# Swaps in an antibody Fv against a DUF1934 protein

The target was a DUF1934 domain-containing protein from Paenibacillaceae, possibly just one domain of it.

Target sequence: MNHKQGVTITLESKQDGESIALTYSGEWFIKENSFYIRYAEQTELGEVRNLLRYEHQMLSHSRKGAVNSEQIYALGIRRSGYYDNKVVKFELDAHTSELLLLHNDEVMMDELPTKLPFTLEWTYDLFVGEQLTGQFSNRLIIQEG

Starting heavy-chain and light-chain sequences: VH: QVQLQQSGPGLVKPSGTLSLTCAVSGASISSDDILSWVRQSPGRGLEWIGGIFIGLLTVYSPSLKSRVTMSVDQPKNQFSLHLTSVTAADTAVYYCARQHEVNVYWGQGTLVTVSS VL: DIQLTQSPSSLSVSVGDRVTITCRASQAINGYIAWYQQKPGKAPKLLLYAVSNLQSGVPSRFSGSGSGTDFTLTISSLQPEDFATYYCQHNDAYPFFGGGTKVEIK

Backbone model:
């Protein structure tokens, strides 16, 4: 049974002590052993379709359209990805040190969320080649839309 | 129209800290913007200092990374450069730049002189 | 680190000349090449991005090509306003500039 639910998505991102917040409207759904969050960004050059897939200890983020990028956040593992906005293009790696799924401010172990709201938090180091280029702490808040 | 306006002192003493701010007007700093600082010594070429990829990462030129920091103040729609332990070799015109999609917007340039 | 070497470092040319400027990377690049024009006392102006894409408002006499380690900027028929210094830039995470090519009136 495929249930898609409209949601408000808030991404709070802390980068080297700087915080930004972005809000989107999108969809949340569960399929097999994963949940998915899907939203679109509108830009002057066109749409960017975002798909996040969460599966036990792994989060993937795919962006397609005016920006093409993929990044995998696997807990405790360094994974390769890429970023290409048609002007700038490079490969990068994420080493993820924390990936937490929360409901009512409590960590959900080995479970998928069944109710809104829920929060996904992950912390990672980004590398370009051998060089550490930044540390990120993200908080993704999914609320009824 | 989008404009980048630089501010900060044009004279810095040796071993001091160079601090510049770039204010963005006509648009908000947004996701996937790339905010950068570039400098140019008198009569010389362009040298990239560092860049903030909004929502992704911050990178600094390897030759400067021990002395440089950059930051974004989203509520004020501004970003800043700090370069510590300056010497005469850091005398240059400093430019801020904002890349938004395919467009690149530049500040007016600030000559910073490092002198006693 | 990828270093960009521009050649020539300077040119003396006449209005109407075809101008070719070369940008060579020290190794095969993963990113895109951009080209900038800079006149004295002014901020750089983007001409081309992603090797060959002409920026809005830039005349069609400017063109770019290349792949691997070798890239070129071509001005098919130089105009008086084209006397300037030109820079290539490798647009990856570390977007370093080439050393520049000064195009001067003969």
């Amino acid at each position: 049974m495929n249930h898609k639910q409209g949601v408000t998505i808030t991404l709070e991102s802390k980068q080297d002590g700087e915080s930004i917040a972005l809000t989107y409207s999108g969809e949340w759904f569960i399929k097999e052993n994963s949940f998915y969050i899907r939203y679109a960004e509108q830009t002057e050059l066109g749409e960017v379709r975002n798909l996040l897939r969460y599966e036990h200890q792994m989060l993937s983020h795919s962006r397609k359209g005016a920006v093409n990028s993929e990044q995998i956040y696997a807990l405790g593992i360094r994974r390769s990805g890429y970023y290409d906005n048609k002007v700038v293009k490079f490969e990068l790696d994420a080493h993820t040190s924390e990936l937490l799924l929360l409901h009512n401010d409590e960590v959900m172990m080995d479970e998928l969320p069944t109710k809104l709201p829920f929060t996904l938090e992950w912390t990672y180091d980004l590398f370009v080649g051998e060089q550490l280029t930044g540390q990120f702490s993200n908080r993704l808040i999914i609320q009824e839309g | 129209q989008v404009q980048l306006q630089q501010s900060g002192p044009g004279l810095v003493k040796p071993s001091g800290t160079l601090s510049l701010t770039c204010a963005v007007s006509g648009a908000s700093i947004s996701s996937d913007d790339i905010l950068s600082w570039v400098r140019q010594s008198p009569g010389r070429g362009l040298e990239w200092i560092g860049g903030i990829f909004i929502g992704l990462l911050t990178v600094y030129s390897p030759s400067l990374k021990s002395r440089v920091t950059m930051s974004v103040d989203q509520p004020k729609n501004q970003f800043s450069l700090h370069l510590t332990s300056v010497t005469a070799a850091d005398t240059a015109v400093y430019y801020c730049a904002r890349q938004h999609e395919v467009n690149v917007y530049w500040g007016q340039g600030t000559l910073v002189t490092v002198s006693s | 680190d990828i270093q960009l070497t521009q050649s020539p470092s300077s040119l003396s040319v006449s209005v109407g000349d075809r101008v070719t400027i070369t940008c060579r990377a020290s190794q095969a690049i993963n990113g895109y090449i951009a080209w900038y024009q800079q006149k004295p006392g002014k901020a750089p102006k983007l001409l081309l991005y992603a090797v060959s894409n002409l920026q809005s408002g830039v005349p069609s006499r400017f063109s770019g090509s290349g792949s691997g380690t070798d890239f070129t900027l071509t001005i098919s028929s130089l105009q008086p306003e084209d006397f300037a210094t030109y820079y290539c830039q490798h647009n990856d995470a570390y977007p370093f500039f080439g050393g520049g090519t000064k195009v001067e009136i003969k």

The site combined strands bearing Y83, F90, L92, L126, V128 and T133 with loops bearing E44, L45 and N85 to V88. Numbering runs sequentially along each chain, not by an antibody scheme. All structures and binding outcomes here are computer predictions, not measurements. Each mutant was built on the working design, the best so far, and compared with it.

## 1. Heavy-chain 57

With L to Q at heavy-chain position 57, in CDR-H2, the mutant was predicted to engage the target about as strongly as the starting design. Leucine had lain against target F90 and L126. Glutamine kept F90, gave up L126 and hydrogen-bonded to T133, apparently an even trade. The swap was not kept.

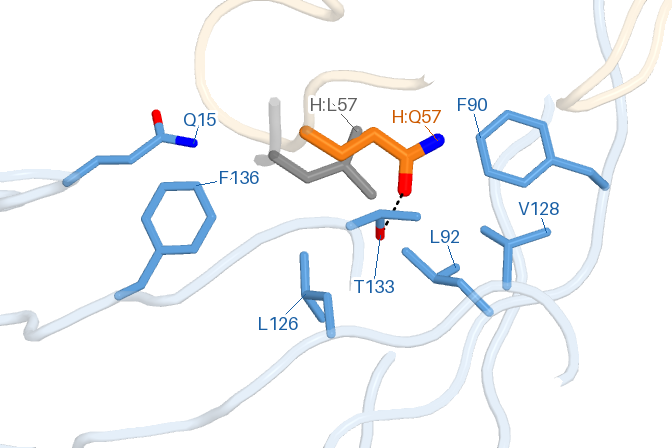
Heavy-chain L to Q at position 57 near target F90, L126 and T133, with the old side chain gray, the new one orange and the target blue. Only one of the repeated predictions is pictured each time, with dashes for its possible hydrogen bonds; the discussion ignores those that don't recur across predictions.

## 2. Heavy-chain 31 and 54, light-chain 32 and 49

Heavy-chain S to G at 31 and I to V at 54, with light-chain Y to G at 32 and Y to F at 49, strongly disfavored predicted binding. No reliable pose emerged. Light-chain Y32, in CDR-L1, had hydrogen-bonded to target D84 and covered K86 through K89. Glycine could do neither, making it a plausible but unisolated cause.

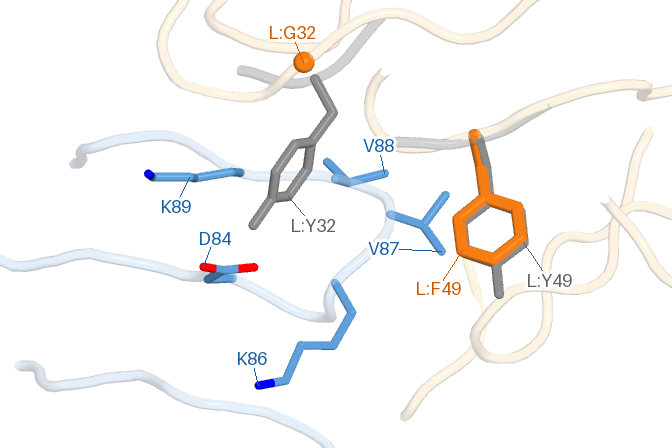
Light-chain Y to G at 32 and Y to F at 49, laid onto the earlier pose beside target D84 and K86 to K89.

## 3. Light-chain 32

Y to H at light-chain position 32 greatly weakened modelled binding. Histidine retained the D84 hydrogen bond and contact with target V88 and K89, but no longer reached K86 or V87. Heavy-chain D32 also lost its salt bridge to target R63. The hydrogen bond alone seemed insufficient without tyrosine's broader ring.

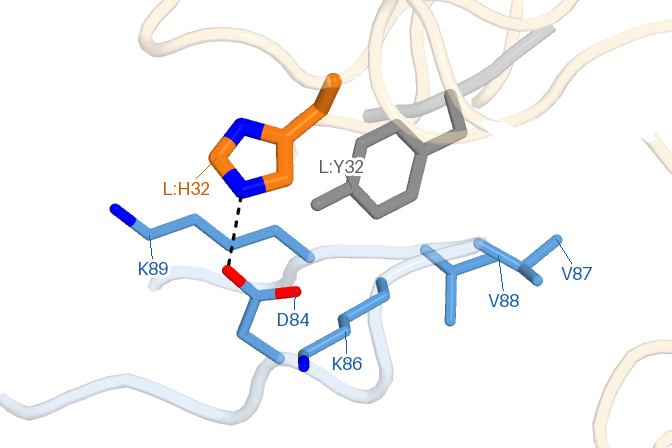
Light-chain Y to H at 32 beside target D84 and K86 to K89.

## 4. Heavy-chain 34 and 57, light-chain 91

Heavy-chain I to V at 34 and L to Q at 57, with light-chain N to T at 91, gave a predicted gain in affinity. Light-chain T91, in CDR-L3, kept asparagine's contacts with target V88 and K89 and added a hydrogen bond to the V87 backbone. Heavy-chain V34 withdrew from V88, while Q57 again bonded to T133. Since Q57 alone had been neutral, the other swaps or the combination probably mattered. This became the working design.

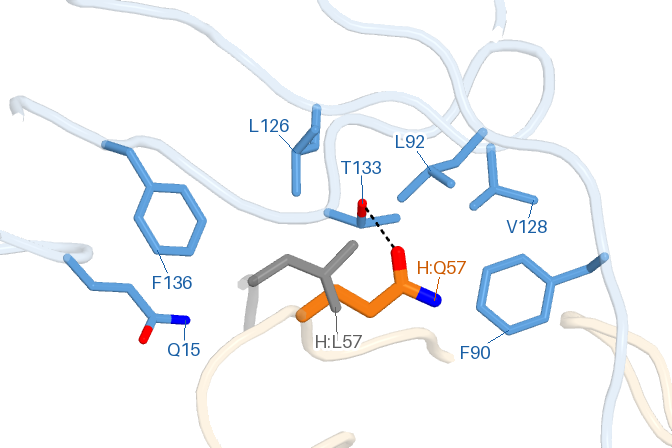
Heavy-chain L to Q at 57 among target F90, L126 and T133.

## 5. Heavy-chain 34 and 60, light-chain 93

The mutant with heavy-chain V to I at 34 and Y to F at 60, plus light-chain A to G at 93, was predicted to bind far less strongly than the working design. The pose shifted. Heavy-chain I34 regained target V88, and F60 kept the backbone bond to Q131. Light-chain G93 bonded to the K89 backbone but lost alanine's contact with F90 and V128. Removing that methyl may have loosened CDR-L3, though it was not tested alone.

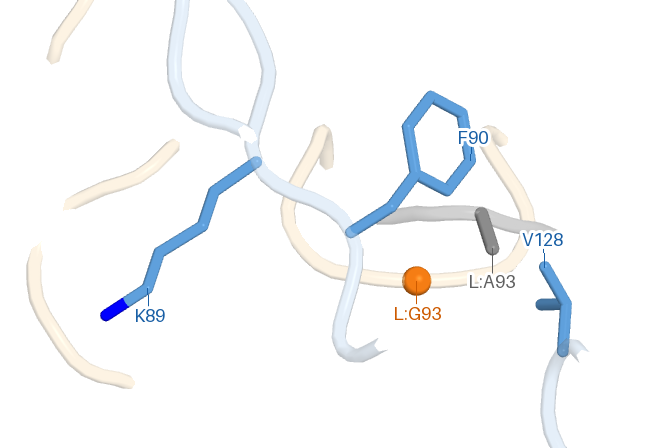
Light-chain A to G at 93 near target K89, F90 and V128.

## 6. Heavy-chain 58 and 60, light-chain 91

Heavy-chain T to L at 58 and Y to P at 60, with light-chain T to A at 91, sharply disfavored computed binding. The pose moved, and backbone hydrogen bonds from heavy-chain 58 to target T133 and from 60 to Q131 disappeared. Proline, lacking an amide hydrogen, is poorly suited to such pairing. Light-chain A91 had no hydroxyl and lost the V87 bond. Any of these could have contributed.

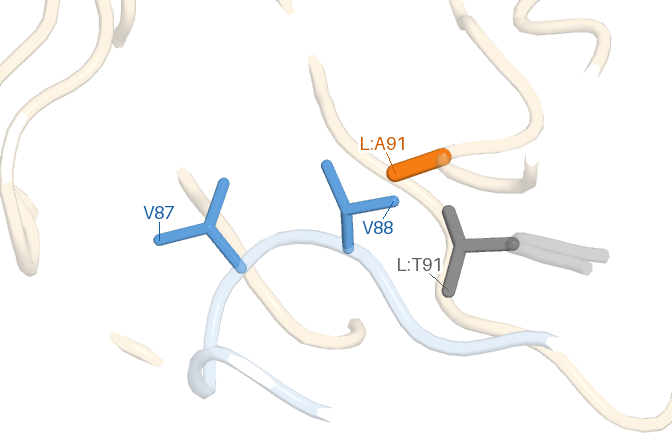
Light-chain T to A at 91 beside target V87 and V88.

## 7. Heavy-chain 56 and 101, light-chain 94

Heavy-chain L to I at 56 and E to K at 101, with light-chain Y to E at 94, weakened predicted binding. Heavy-chain L56 had nestled among target Y83, L92 and L126; isoleucine, branching closer to the backbone, kept only Y83. Light-chain E94 lost tyrosine's hydrogen bonds to V128 and Q131. A new bond from heavy-chain K101, in CDR-H3, to the target E44 backbone apparently did not compensate.

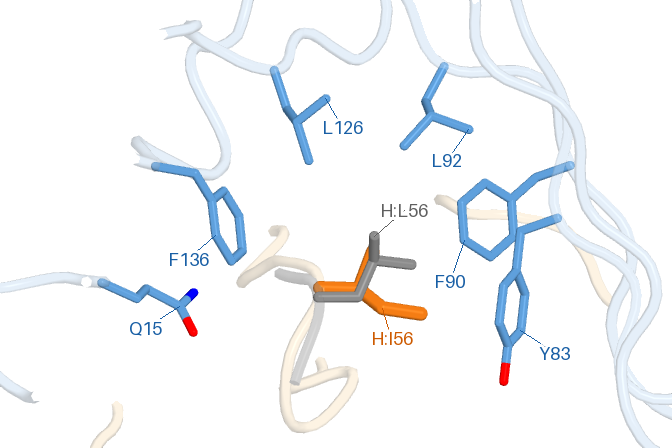
Heavy-chain L to I at 56 among target Y83, L92 and L126.

## 8. Heavy-chain 55 and 56, light-chain 31 and 94

Heavy-chain G to L at 55 and L to N at 56, with light-chain G to I at 31 and Y to V at 94, brought a large predicted loss in affinity. Heavy-chain L55 reached target F136, but polar N56 left the hydrophobic patch. Light-chain V94 lost its hold on V128, and I31 only grazed K89. Changes at 56 and 94 had again come together, so their effects could not be separated.

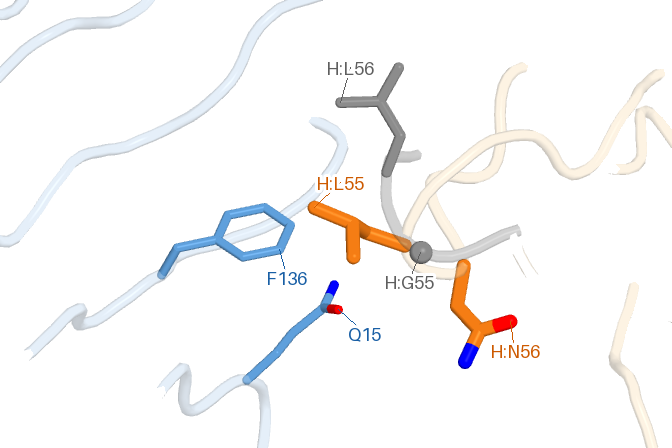
Heavy-chain L to N at 56 and G to L at 55 near target Q15 and F136, with the old binder laid onto the new pose.

## 9. Heavy-chain 31

With S to N at heavy-chain position 31, in CDR-H1, modelled binding roughly matched the working design. Serine had made no lasting contact, whereas asparagine hydrogen-bonded to target E41. The benefit may have been offset as heavy-chain D32 neared the like-charged E41 and L56 lost its backbone bond to Q15. The swap was not kept.

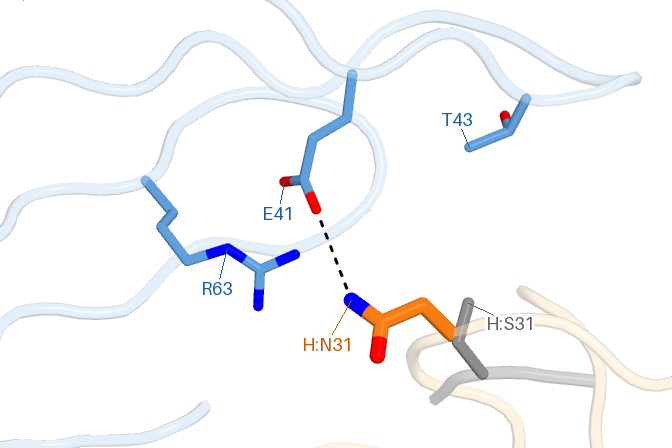
Heavy-chain S to N at 31 near target E41, T43 and R63.

## 10. Heavy-chain 55 and 59, light-chain 32

Heavy-chain G to F at 55 and V to S at 59, with light-chain Y to I at 32, heavily disfavored predicted binding. The complex could not be placed with confidence. Heavy-chain V59 had rested against target T133, and light-chain I32 offered neither a ring nor a hydroxyl for D84. Losing tyrosine was a likely contributor.

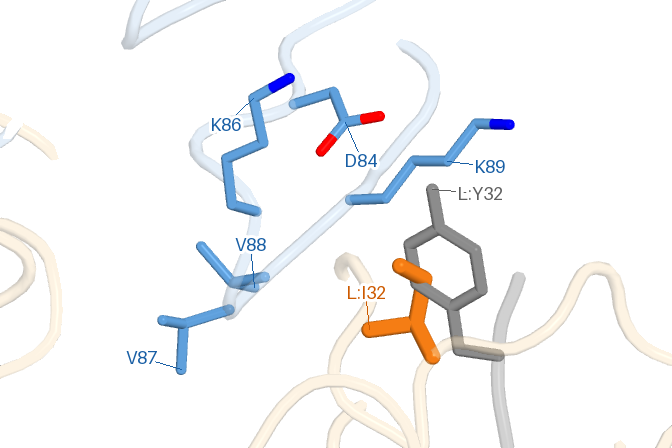
Light-chain Y to I at 32 beside target D84 and K86 to K89.

## 11. Heavy-chain 53 and 56, light-chain 32 and 93

Heavy-chain F to L at 53 and L to N at 56, with light-chain Y to V at 32 and A to G at 93, greatly weakened computed binding. No dependable pose remained. Heavy-chain F53 had spanned target Y83, V88 and F90, and the other swaps also cut into nonpolar contacts, so the loss could have been cumulative.

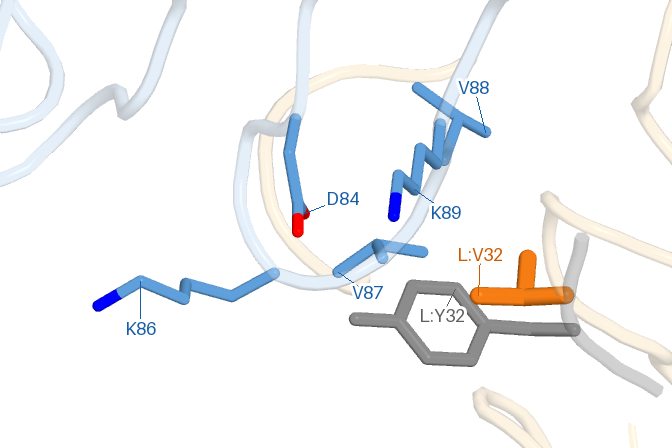
Light-chain Y to V at 32 beside target D84 and K86 to K89.

## 12. Light-chain 93

A to V at light-chain position 93 made no real difference to predicted affinity. Valine met target F90 and V128 as alanine had, while neighboring light-chain Y94 lost its bond to the V128 backbone. The extra bulk seemed tolerated but unrewarded, and alanine stayed.

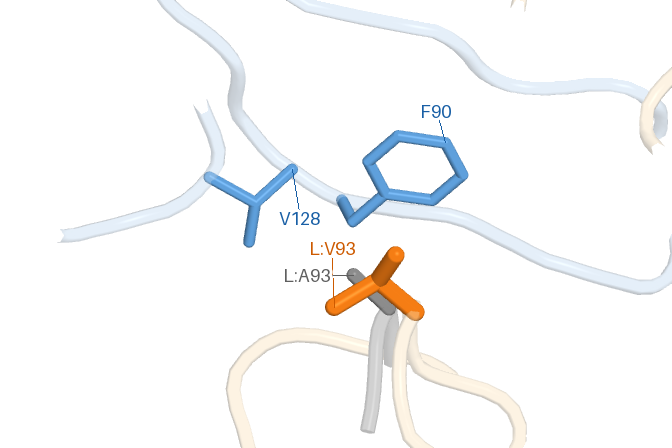
Light-chain A to V at 93 beside target F90 and V128.

## 13. Heavy-chain 34, light-chain 32 and 49

The mutant with heavy-chain V to D at 34, plus light-chain Y to D at 32 and Y to F at 49, was expected to engage the target far less strongly. Its pose was unresolved. In the earlier arrangement, light-chain D32 would have faced the like-charged target D84, although heavy-chain D34 or the altered ring beside target V87 might also have hurt.

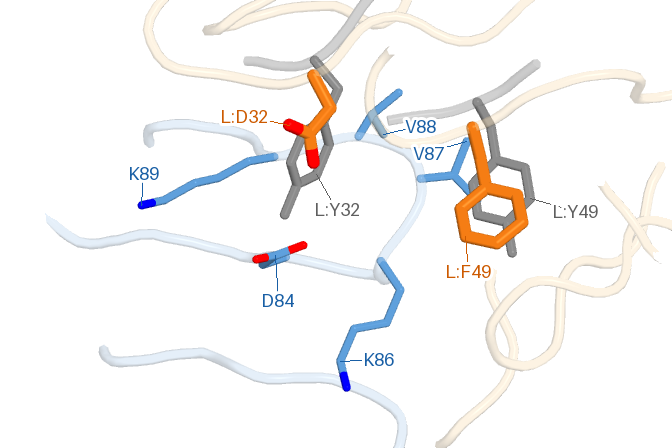
Light-chain Y to D at 32 and Y to F at 49 near target D84 and K86 to K89.

## 14. Light-chain 32

Applied to the current working design, Y to H at light-chain position 32 strongly disfavored predicted binding. As in mutant 3, the D84 bond survived, while contacts with target K86 and V87 and the heavy-chain salt bridge to R63 went. The preference for tyrosine held in both backgrounds.

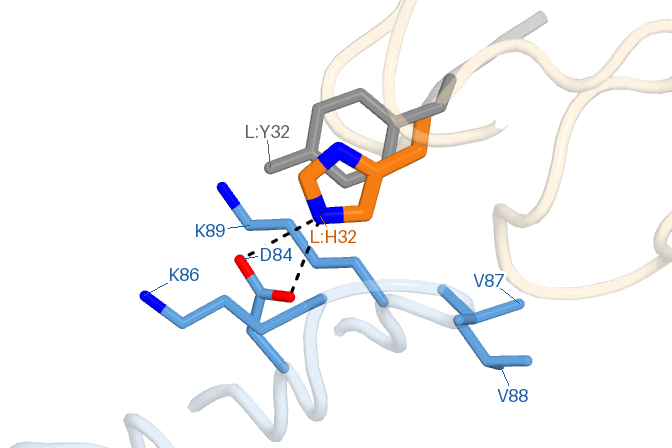
Light-chain Y to H at 32 with target D84 and K86 to K89.

## 15. Heavy-chain 58

T to N at heavy-chain position 58 greatly weakened modelled binding. The backbone bond to target T133 vanished, as it had with leucine in mutant 6, and the R63 salt bridge was lost too. Beta-branched threonine favors an extended backbone and may have held CDR-H2 in line with the target strand.

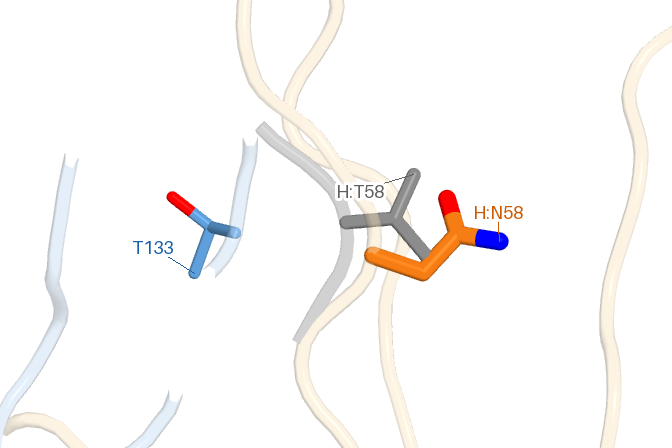
Heavy-chain T to N at 58 beside target T133.

## 16. Heavy-chain 57

Q to S at heavy-chain position 57 gave a predicted gain in affinity. Serine kept the hydrogen bond to target T133 while giving up F90. A short side chain may have made that bond at less cost in flexibility, though the contacts did not clearly explain the gain. This became the working design.

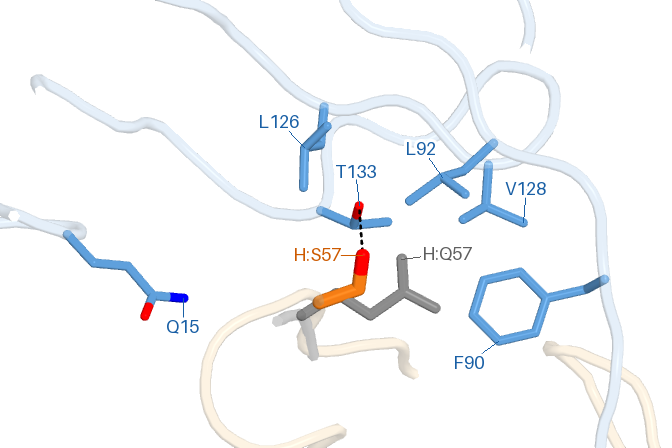
Heavy-chain Q to S at 57 near target F90 and T133.

## 17. Heavy-chain 31, 53 and 101, light-chain 92

With heavy-chain S to N at 31, F to Y at 53 and E to S at 101, plus light-chain D to G at 92, the mutant was predicted to bind more strongly. Heavy-chain Y53 preserved the ring contacts with target Y83, V88 and F90, while N31, S101 and light-chain G92 only brushed the surface. Heavy-chain S30 gained a hydrogen bond to target E44. Removing an acid near E44 may have helped, but no single swap could be credited. All were kept.

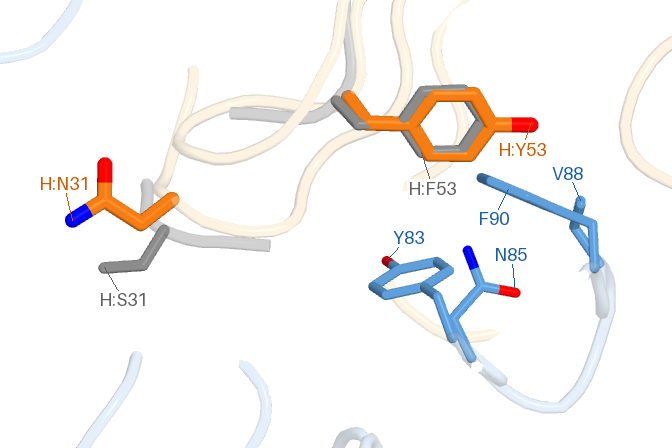
Heavy-chain F to Y at 53 and S to N at 31, with target Y83, N85, V88 and F90.

## The resulting design

Mutant 17 was the best overall, with a confidently modelled interface and far better predicted binding than the start. It carried heavy-chain N31, V34, Y53, S57 and S101, and light-chain T91 and G92.

Final sequences: VH: QVQLQQSGPGLVKPSGTLSLTCAVSGASISNDDVLSWVRQSPGRGLEWIGGIYIGLSTVYSPSLKSRVTMSVDQPKNQFSLHLTSVTAADTAVYYCARQHSVNVYWGQGTLVTVSS VL: DIQLTQSPSSLSVSVGDRVTITCRASQAINGYIAWYQQKPGKAPKLLLYAVSNLQSGVPSRFSGSGSGTDFTLTISSLQPEDFATYYCQHTGAYPFFGGGTKVEIK

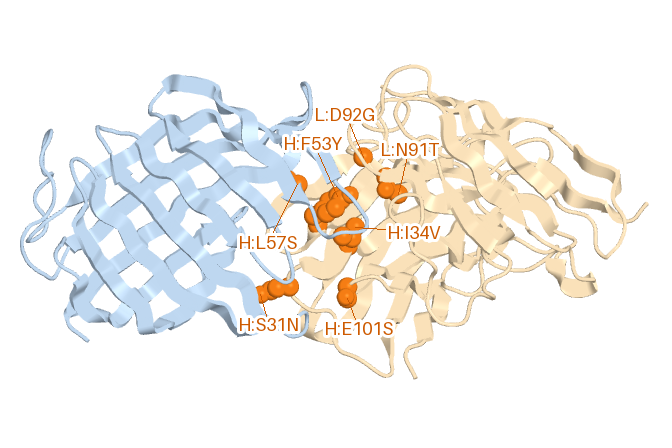
The whole final complex, with the target pale blue, the binder pale orange and side chains differing from the start as orange spheres.

## What the target wanted

The predictions most clearly favored light-chain Y32, covering target K86 to K89 and bonding to D84, and heavy-chain T58, pairing with the T133 backbone. Beside it, heavy-chain 57 did better with small, polar serine than with glutamine.

With less certainty, since these swaps came in groups, they favored an aromatic ring at heavy-chain 53 and leucine at 56 for the hydrophobic patch around target Y83, F90 and L92. In the light chain they favored threonine at 91 for the V87 backbone and tyrosine at 94 for V128, with either alanine or valine at 93. Heavy-chain D32 supplied the salt bridge to R63, which several weaker mutants lost.

The predictions argued against shrinking light-chain Y32, disrupting the backbone pairing at heavy-chain 58 and 60, or stripping nonpolar contact from heavy-chain 56 and light-chain 93.